The target is a bacterial protein with a carboxymuconolactone decarboxylase-like domain: MSTQQEKDLLNKTAQNRGYTLEMHRIMAIADIEWAQKYNAFIEATYTGQRTLDRKTKELLQIVVEAALRADKEQIQAHVRVALQEGATPQEILEALQAVIAPMGALAFRRGLQAWAAETGFEIPEE

The starting binder is a nanobody, numbered sequentially along its chain: EVQLVESGGGLVQPGGSLRLSCTASGMIFSFGWMGWYRQAPGNQRELAATITNKGSINYADSVKGRFTISRDKNTVYLQMNSLKPEDTAVYYCHLLALDSKRRLGDYWGQGTQVTVSS

Modelled complex:
Amino acid sequence: MSTQQEKDLLNKTAQNRGYTLEMHRIMAIADIEWAQKYNAFIEATYTGQRTLDRKTKELLQIVVEAALRADKEQIQAHVRVALQEGATPQEILEALQAVIAPMGALAFRRGLQAWAAETGFEIPEE
Amino acid sequence: EVQLVESGGGLVQPGGSLRLSCTASGMIFSFGWMGWYRQAPGNQRELAATITNKGSINYADSVKGRFTISRDKNTVYLQMNSLKPEDTAVYYCHLLALDSKRRLGDYWGQGTQVTVSS
């Protein structure tokens, strides 16, 4: 598999998602044919045009990744894309708040930290 | 009460320029998120540009290189150059802030119409 095929896949991934993850880079090198099929699935369900808009799908990604305790940086990538897709900071905060009962306060804290980092929220001084 | 006062919209020919401004007042605390969203008839509201109090700026891909956002304290400006018919929309100023009752929320201006027509 040529280096150009790997570059092409990663460029398309970044364009379609607005971010890339280490797993995308690893799988493009380790198993490019599988990675191409995986990205086709992602286009069919997540990045492609469907009834739910990208903003709504990013809100879902944020809350699910908070619940799964994903790394702060991974949640931040989805907050960033949600903002770019037209979500407001308050809409993202309320998405996290809406699911705190089932996911728990520690998961909420993880999401809240990512939200604060991407929105520039600072705790006011007295 | 939180108020956003917008100005600068209007009718312009393709390739023309407009400058929008928005001044925020009446909030207890303003977080660093302020900017412009737009909505064309029949479409969902979309981001145009945002700026934080630390100077971090985001543009929608559709306006990058043509629009410039800047901020002076509680006033945000959007310089719109090389305007296209696709830029026709109502432009809304947006602020994340605490109101006088200490409730966090999104605050919106009344909207200003930008029309790009040949």

The site on the target takes in the helices and connecting loop from Arg80 to Leu93, the stretch from Trp115 to Glu122, and a few residues earlier in the chain. All structures and binding effects here are computed rather than measured, and they may be mistaken.

Each step mutates the parent, meaning the best design so far. The first parent is the starting nanobody, which the prediction cannot place reliably on the target.

## Step 1: CDR1 and CDR3 together

What happens on changing phenylalanine 31 to tyrosine and tryptophan 33 to phenylalanine in CDR1, with glycine 105 to leucine and aspartate 106 to tyrosine in CDR3?

Predicted affinity falls. The set shrinks one aromatic side chain, adds bulk to CDR3 and removes a charge. Neither design has a dependable pose, so contacts cannot explain the loss, and the parent stays.

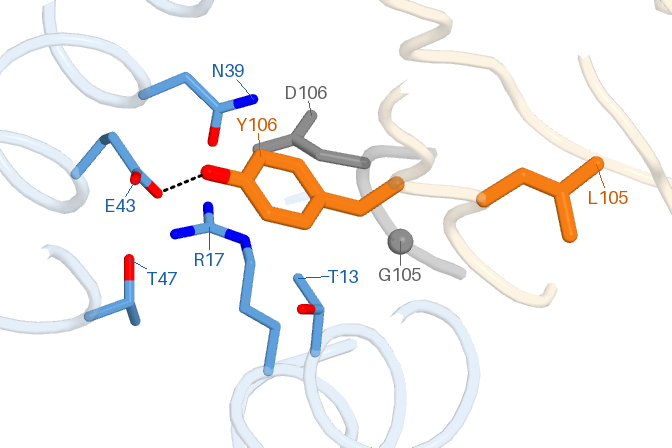
Leucine replacing glycine 105 and tyrosine replacing aspartate 106 near target Arg17, Asn39 and Glu43, with the old binder laid onto the new pose, old side chains gray, new ones orange and target residues blue. Only one of the repeated predictions is pictured each time, with dashes for its possible hydrogen bonds; the text goes by what most predictions agree on, which may be fewer bonds.

## Step 2: Position 106

How does aspartate 106 to proline fare on its own?

It is predicted to impair binding. Proline removes a carboxylate and a backbone hydrogen-bond donor while restricting the shape of CDR3. Any of these might matter, though the placement is too uncertain to say which.

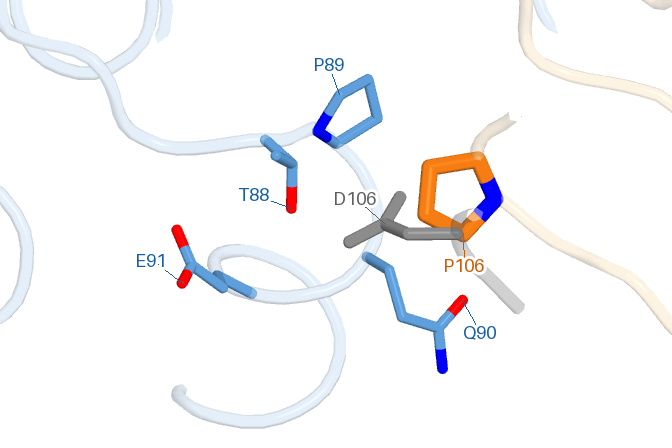
Aspartate 106 to proline, with target Thr88, Pro89, Gln90 and Glu91.

## Step 3: A charge at 104

What does leucine 104 to glutamate do in CDR3?

This mutation is expected to reduce affinity. Glutamate is costly to take out of water, so the position may tolerate a negative charge poorly. No reliable contacts support that inference.

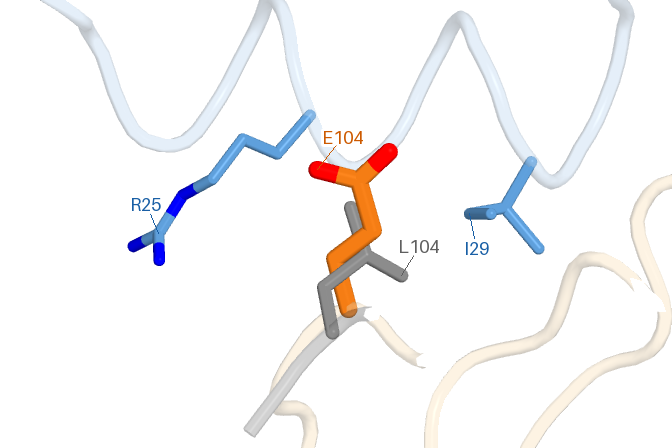
Leucine 104 to glutamate near target Arg25 and Ile29, with the old binder laid onto the new pose.

## Step 4: Polar residues in CDR3

What follows from histidine 94 to serine, glycine 105 to lysine and aspartate 106 to threonine?

Predicted affinity is lower. CDR3 loses a ring at its base and becomes more positive, but the binding mode remains unresolved and no single mutation can be blamed.

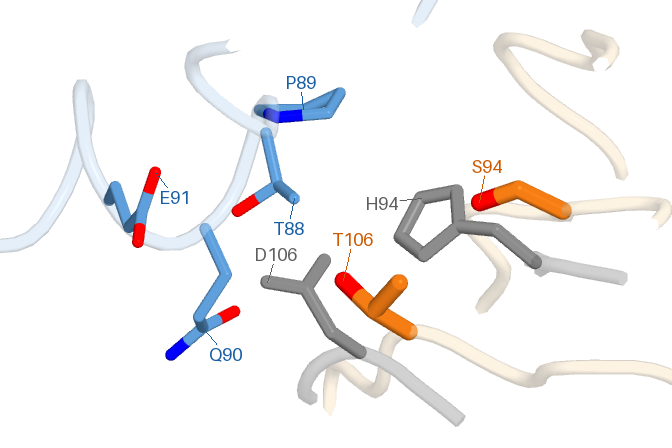
Histidine 94 to serine and aspartate 106 to threonine, beside target Thr88 to Glu91.

## Step 5: Positions 32, 96, 105 and 106

How does the nanobody respond to glycine 32 to asparagine, leucine 96 to glutamate, glycine 105 to methionine and aspartate 106 to glutamine?

Predicted affinity decreases. Replacing two glycines may restrict CDR1 and CDR3, and position 96 trades a hydrophobic side chain for an acid. Without a trustworthy complex, these remain only possible causes.

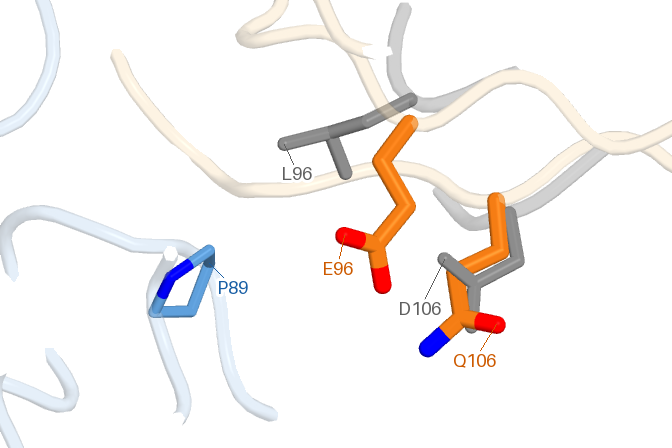
Leucine 96 to glutamate and aspartate 106 to glutamine near target Pro89, with the old binder laid onto the new pose.

## Step 6: Position 53

Does asparagine 53 to histidine, in CDR2, make a difference?

Predicted affinity is about the same. Both side chains can donate and accept hydrogen bonds, which may make them interchangeable here. The pose is still uncertain, and Asn53 is retained.

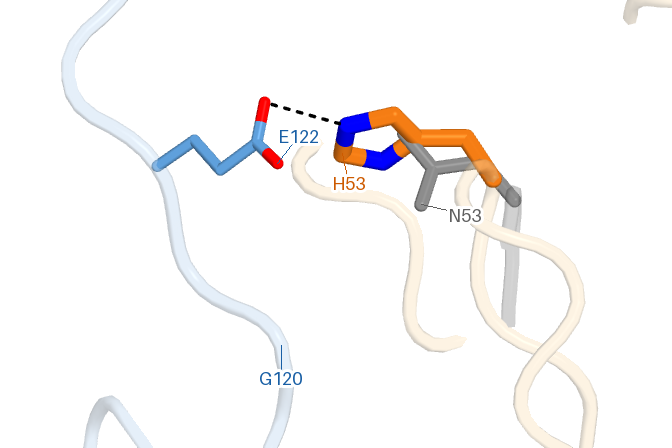
Asparagine 53 to histidine, with target Gly120 and Glu122.

## Step 7: A smaller residue at 104

What about leucine 104 to threonine?

Predicted affinity hardly moves, and the parent keeps Leu104. Together with step 3, this suggests that the position accepts a small, neutral polar residue more readily than an acid, although none of these designs is placed with confidence.

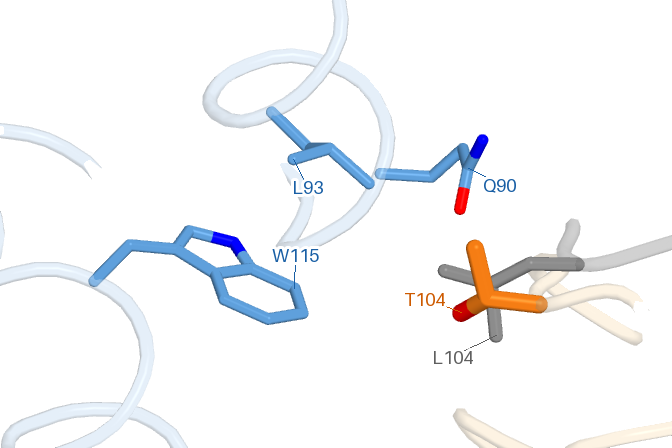
Leucine 104 to threonine, with target Gln90, Leu93 and Trp115.

## Step 8: Position 52

What is the effect of threonine 52 to tyrosine in CDR2?

Tyrosine is predicted to impair binding. It keeps a hydroxyl but carries it on a much larger side chain. Crowding is plausible, though there is no firm pose in which to check it.

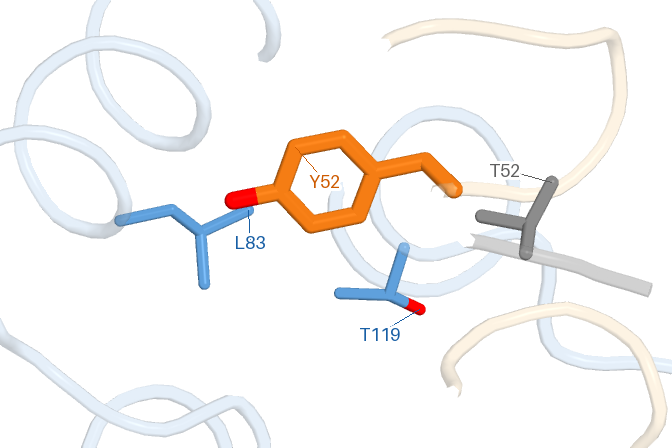
Threonine 52 to tyrosine, with target Leu83 and Thr119.

## Step 9: Positions 54, 105 and 106

How do lysine 54 to tyrosine, glycine 105 to glutamine and aspartate 106 to glutamine perform together?

Predicted affinity falls. CDR2 and CDR3 each give up a charge, and CDR3 also loses a flexible glycine. The nanobody's placement stays in doubt, leaving the result unexplained.

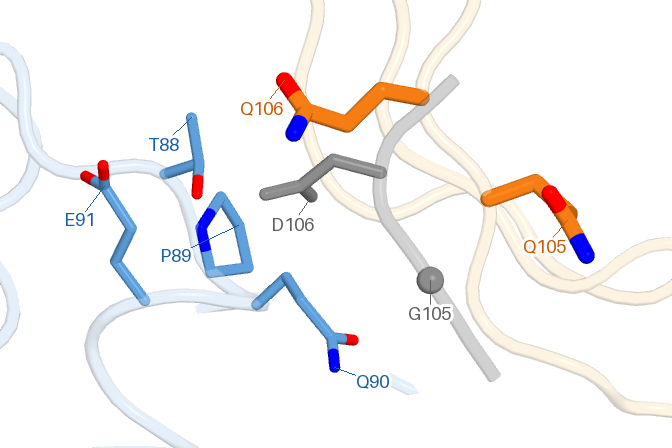
Glycine 105 and aspartate 106 each changed to glutamine, beside target Thr88 to Glu91.

## Step 10: Positions 53, 104 and 106

What comes of asparagine 53 to aspartate, leucine 104 to phenylalanine and aspartate 106 to histidine?

The combination is expected to reduce affinity. In effect it moves a negative charge from CDR3 to CDR2 and adds two rings to CDR3. No dependable interface emerges to separate these effects.

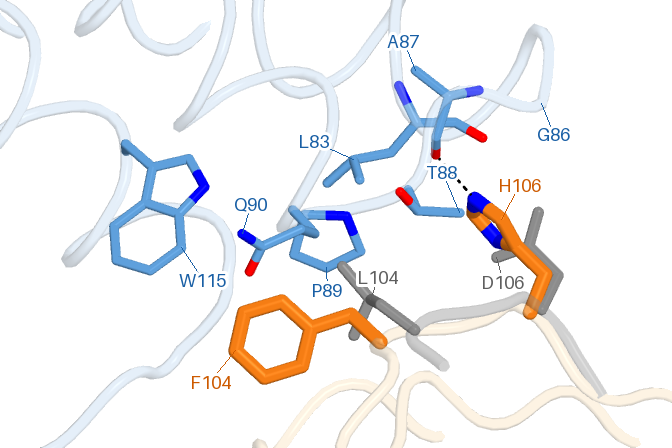
Leucine 104 to phenylalanine and aspartate 106 to histidine near target Leu83, Pro89 and Trp115, with the old binder laid onto the new pose.

## Step 11: Position 29

Does phenylalanine 29 to leucine matter in CDR1?

Predicted affinity is essentially unchanged. The side chain stays hydrophobic, and the ring appears dispensable in this poorly placed design. The parent is kept.

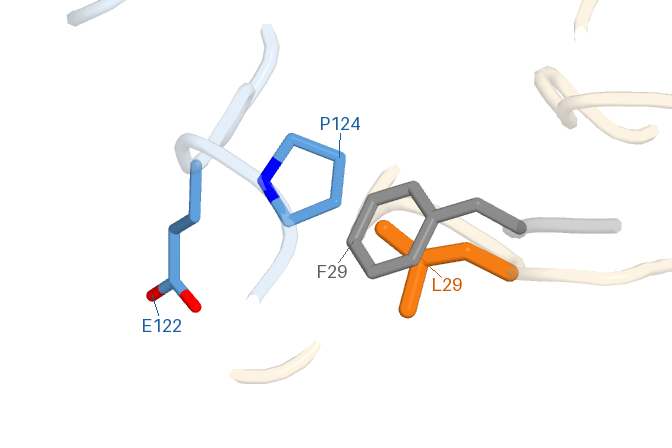
Phenylalanine 29 to leucine, with target Glu122 and Pro124.

## Step 12: One mutation in each loop

What results from glycine 32 to arginine, lysine 54 to arginine and aspartate 106 to phenylalanine?

Predicted affinity is lower, again without interpretable contacts. Every variant that replaces Asp106 has lost ground, which hints that it is useful, but only the proline mutation tests that position alone.

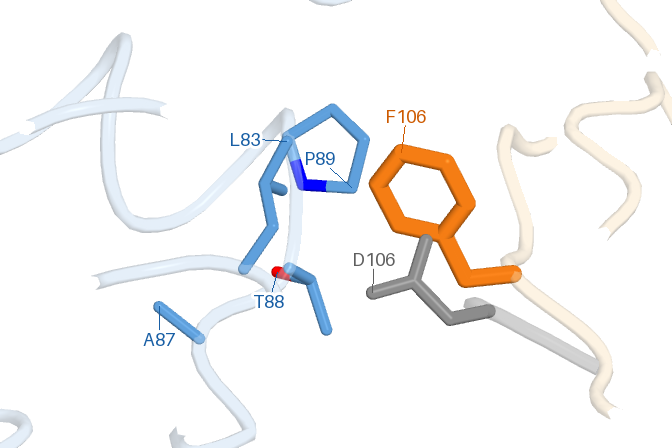
Aspartate 106 to phenylalanine near target Leu83, Thr88 and Pro89, with the old binder laid onto the new pose.

## Step 13: Positions 33, 57 and 96

What happens with tryptophan 33 to methionine in CDR1, isoleucine 57 to leucine in CDR2 and leucine 96 to phenylalanine in CDR3?

Predicted affinity rises, and the nanobody now takes a defined position on the target. Met33 rests against target Leu83 and Pro89, and its backbone forms a hydrogen bond with that of Thr119. Phe96 nestles against target Pro89, Trp115 and Phe121, while Leu57 makes no consistent contact.

A flexible methionine and an aromatic ring seem well suited to this largely hydrophobic patch, though the gain belongs to the three mutations as a group. This design becomes the parent.

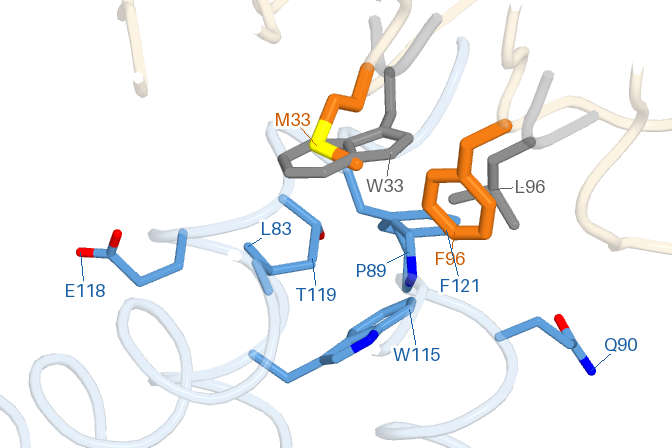
Tryptophan 33 to methionine and leucine 96 to phenylalanine, with target Leu83, Pro89, Trp115, Thr119 and Phe121.

## Step 14: Position 32

How does glycine 32 to asparagine fare by itself?

Predicted affinity falls sharply. The parent's Gly32 makes a backbone-to-backbone hydrogen bond with target Gly120, whereas the variant can no longer be placed reliably. Asparagine could in principle form the same bond, so the trouble may be fitting a side chain into CDR1 as this parent arranges it. The parent stays.

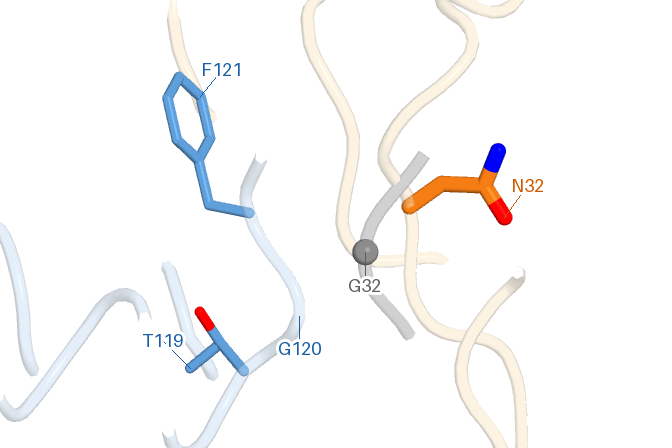
Glycine 32 to asparagine beside target Thr119, Gly120 and Phe121, with the variant laid onto the earlier design's pose.

## Step 15: Positions 31, 53, 58 and 105

What is the outcome of phenylalanine 31 to tyrosine, asparagine 53 to isoleucine, asparagine 58 to aspartate and glycine 105 to serine?

Predicted affinity decreases greatly, and the defined pose is lost. In the parent, Phe31 leans on target Phe121, Asn53 forms a hydrogen bond with Glu122, Asn58 lies against Gln84 and hydrogen-bonds to it, and Gly105 just grazes Gln90.

An isoleucine side chain cannot form hydrogen bonds, and aspartate lacks asparagine's donor group. Disturbing both CDR2 contacts is a plausible cause, but the four mutations are not separated, and none is kept.

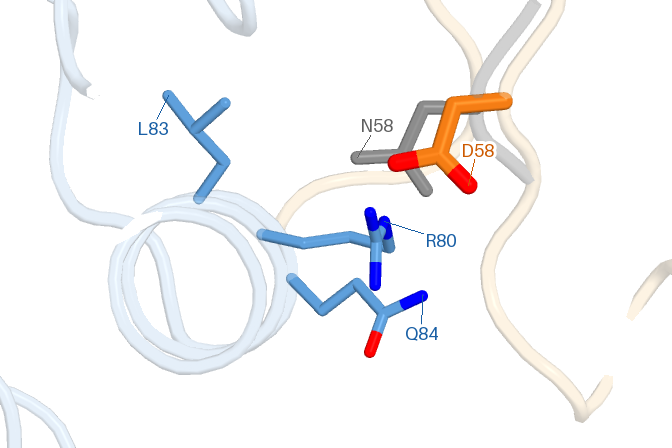
Asparagine 58 to aspartate beside target Arg80, Leu83 and Gln84, with the variant laid onto the earlier design's pose.

## Step 16: Position 31

What does phenylalanine 31 to isoleucine do alone?

Predicted affinity is much higher. Phe31 touches target Phe121, yet Ile31 has no lasting contact with the target, and the backbone bond from Gly32 to target Gly120 also disappears.

The gains lie elsewhere. Framework residue Leu47 forms a backbone-to-backbone hydrogen bond with target Gln84, the backbone of Leu57 bonds to target Arg80, and Asn53 settles against target Gly120. Removing the ring may let the whole nanobody seat itself better. Ile31 is carried forward.

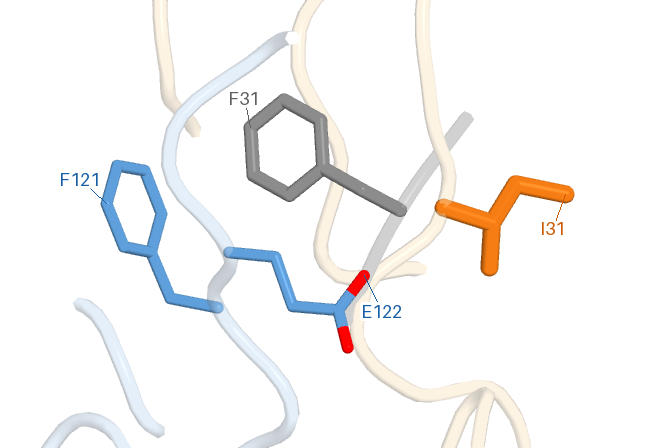
Phenylalanine 31 to isoleucine, with target Phe121 and Glu122.

## Step 17: Positions 29, 30, 32 and 103

How do phenylalanine 29 to leucine, serine 30 to arginine and glycine 32 to asparagine in CDR1 work with arginine 103 to lysine in CDR3?

Together they are expected to enhance affinity, and they form the new parent. Where Ser30 makes no regular contact, Arg30 lies along target Glu122 and forms a salt bridge with it. Gly32 only brushes target Thr119, Gly120 and Phe121, while Asn32 sits firmly against the latter two. Leu29 gives up the contact of Phe29 with target Pro124, and position 103 has no steady partner either way.

Elsewhere, Thr52 gains contact with target Thr119, while Phe96 and Leu98 lose theirs with Phe121. The salt bridge is an attractive explanation, but it is not tested alone. Asparagine 32, so costly in step 14, is accommodated here, perhaps because its CDR1 neighbors have changed.

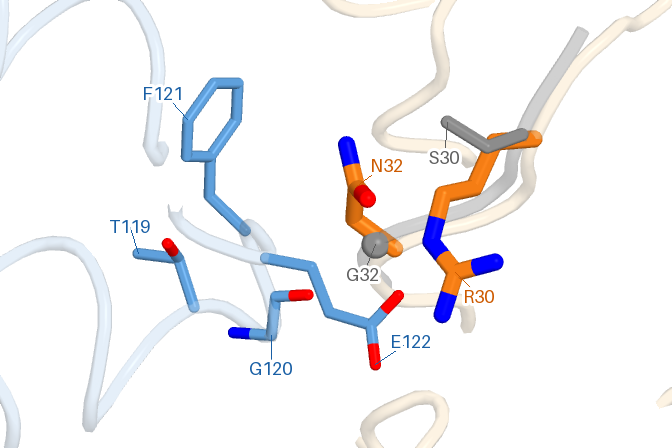
Serine 30 to arginine and glycine 32 to asparagine, with target Thr119, Gly120, Phe121 and Glu122.

## Step 18: Positions 30, 32, 53 and 58

What follows from arginine 30 to serine, asparagine 32 to glycine, asparagine 53 to serine and asparagine 58 to leucine?

Predicted affinity stays about level, so the parent is retained. Ser30 loses the salt bridge to target Glu122, and Gly32 returns to a glancing contact. Ser53 preserves the hydrogen bond to the backbone of target Gly120, with less packing. Leu58 gives up hydrogen bonds to target Gln84 and the Arg80 backbone, but still covers both residues and also reaches Leu83.

Phe96 regains target Phe121, while Thr52 loses Thr119 and Gly120. New hydrophobic contacts may offset the lost polar ones, so neither the salt bridge nor the Asn58 bonds appear indispensable.

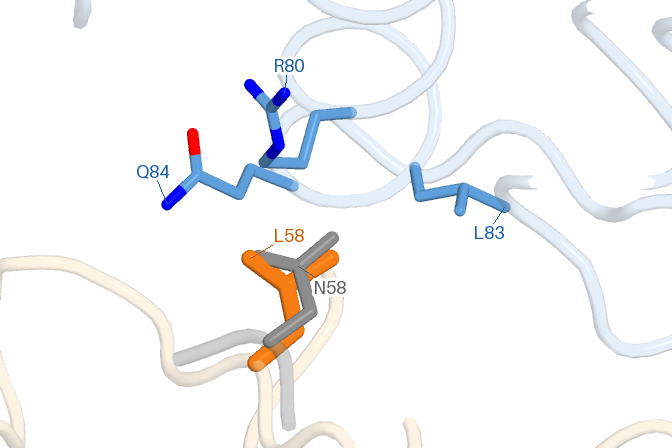
Asparagine 58 to leucine, with target Arg80, Leu83 and Gln84.

## What does this target want from a binder?

The best design overall comes from step 17 and also carries the mutations of steps 13 and 16: EVQLVESGGGLVQPGGSLRLSCTASGMILRINMMGWYRQAPGNQRELAATITNKGSLNYADSVKGRFTISRDKNTVYLQMNSLKPEDTAVYYCHLFALDSKRKLGDYWGQGTQVTVSS

Its predicted affinity is far higher than that of the starting nanobody, although the modelled interface is only moderately certain.

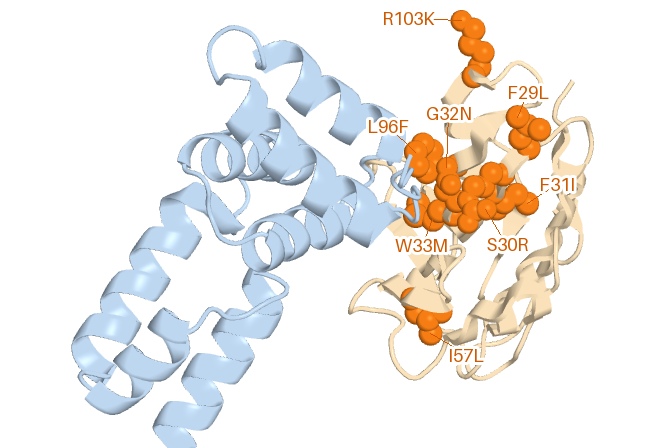
The whole final complex, with the target pale blue, the binder pale orange and the side chains that differ from the start as orange spheres.

The predictions favor a hydrophobic center. The binder's flexible Met33 and aromatic Phe96 cover target Pro89 and Thr119, with His94 also on Pro89. Phe96 and Leu104 meet target Trp115, and Leu104 reaches Phe121.

Around this center, they favor compact polar residues. The binder's Asn32, Thr52 and Asn53 fit along target Thr119 to Phe121, with Asn53 hydrogen-bonding to the Gly120 backbone, and the positive Arg30 pairs with target Glu122. Asn58 bonds to target Arg80 and Gln84, though leucine is tolerated there alongside other mutations. Asp106 hydrogen-bonds to target Thr88.

The framework contributes too. Leu47 covers target Leu83 and Gln84, while Tyr37 and Trp108 meet the loop from Gly86 to Thr88. Arg45 forms a salt bridge with target Glu91, despite lying near the like-charged Lys55.

The clearest single preference is isoleucine over phenylalanine at binder position 31, even though it means giving up a contact. The predictions disfavor asparagine at 32 in the otherwise original CDR1. More tentatively, since the poses are uncertain, they also argue against tyrosine at 52, glutamate at 104 and proline at 106.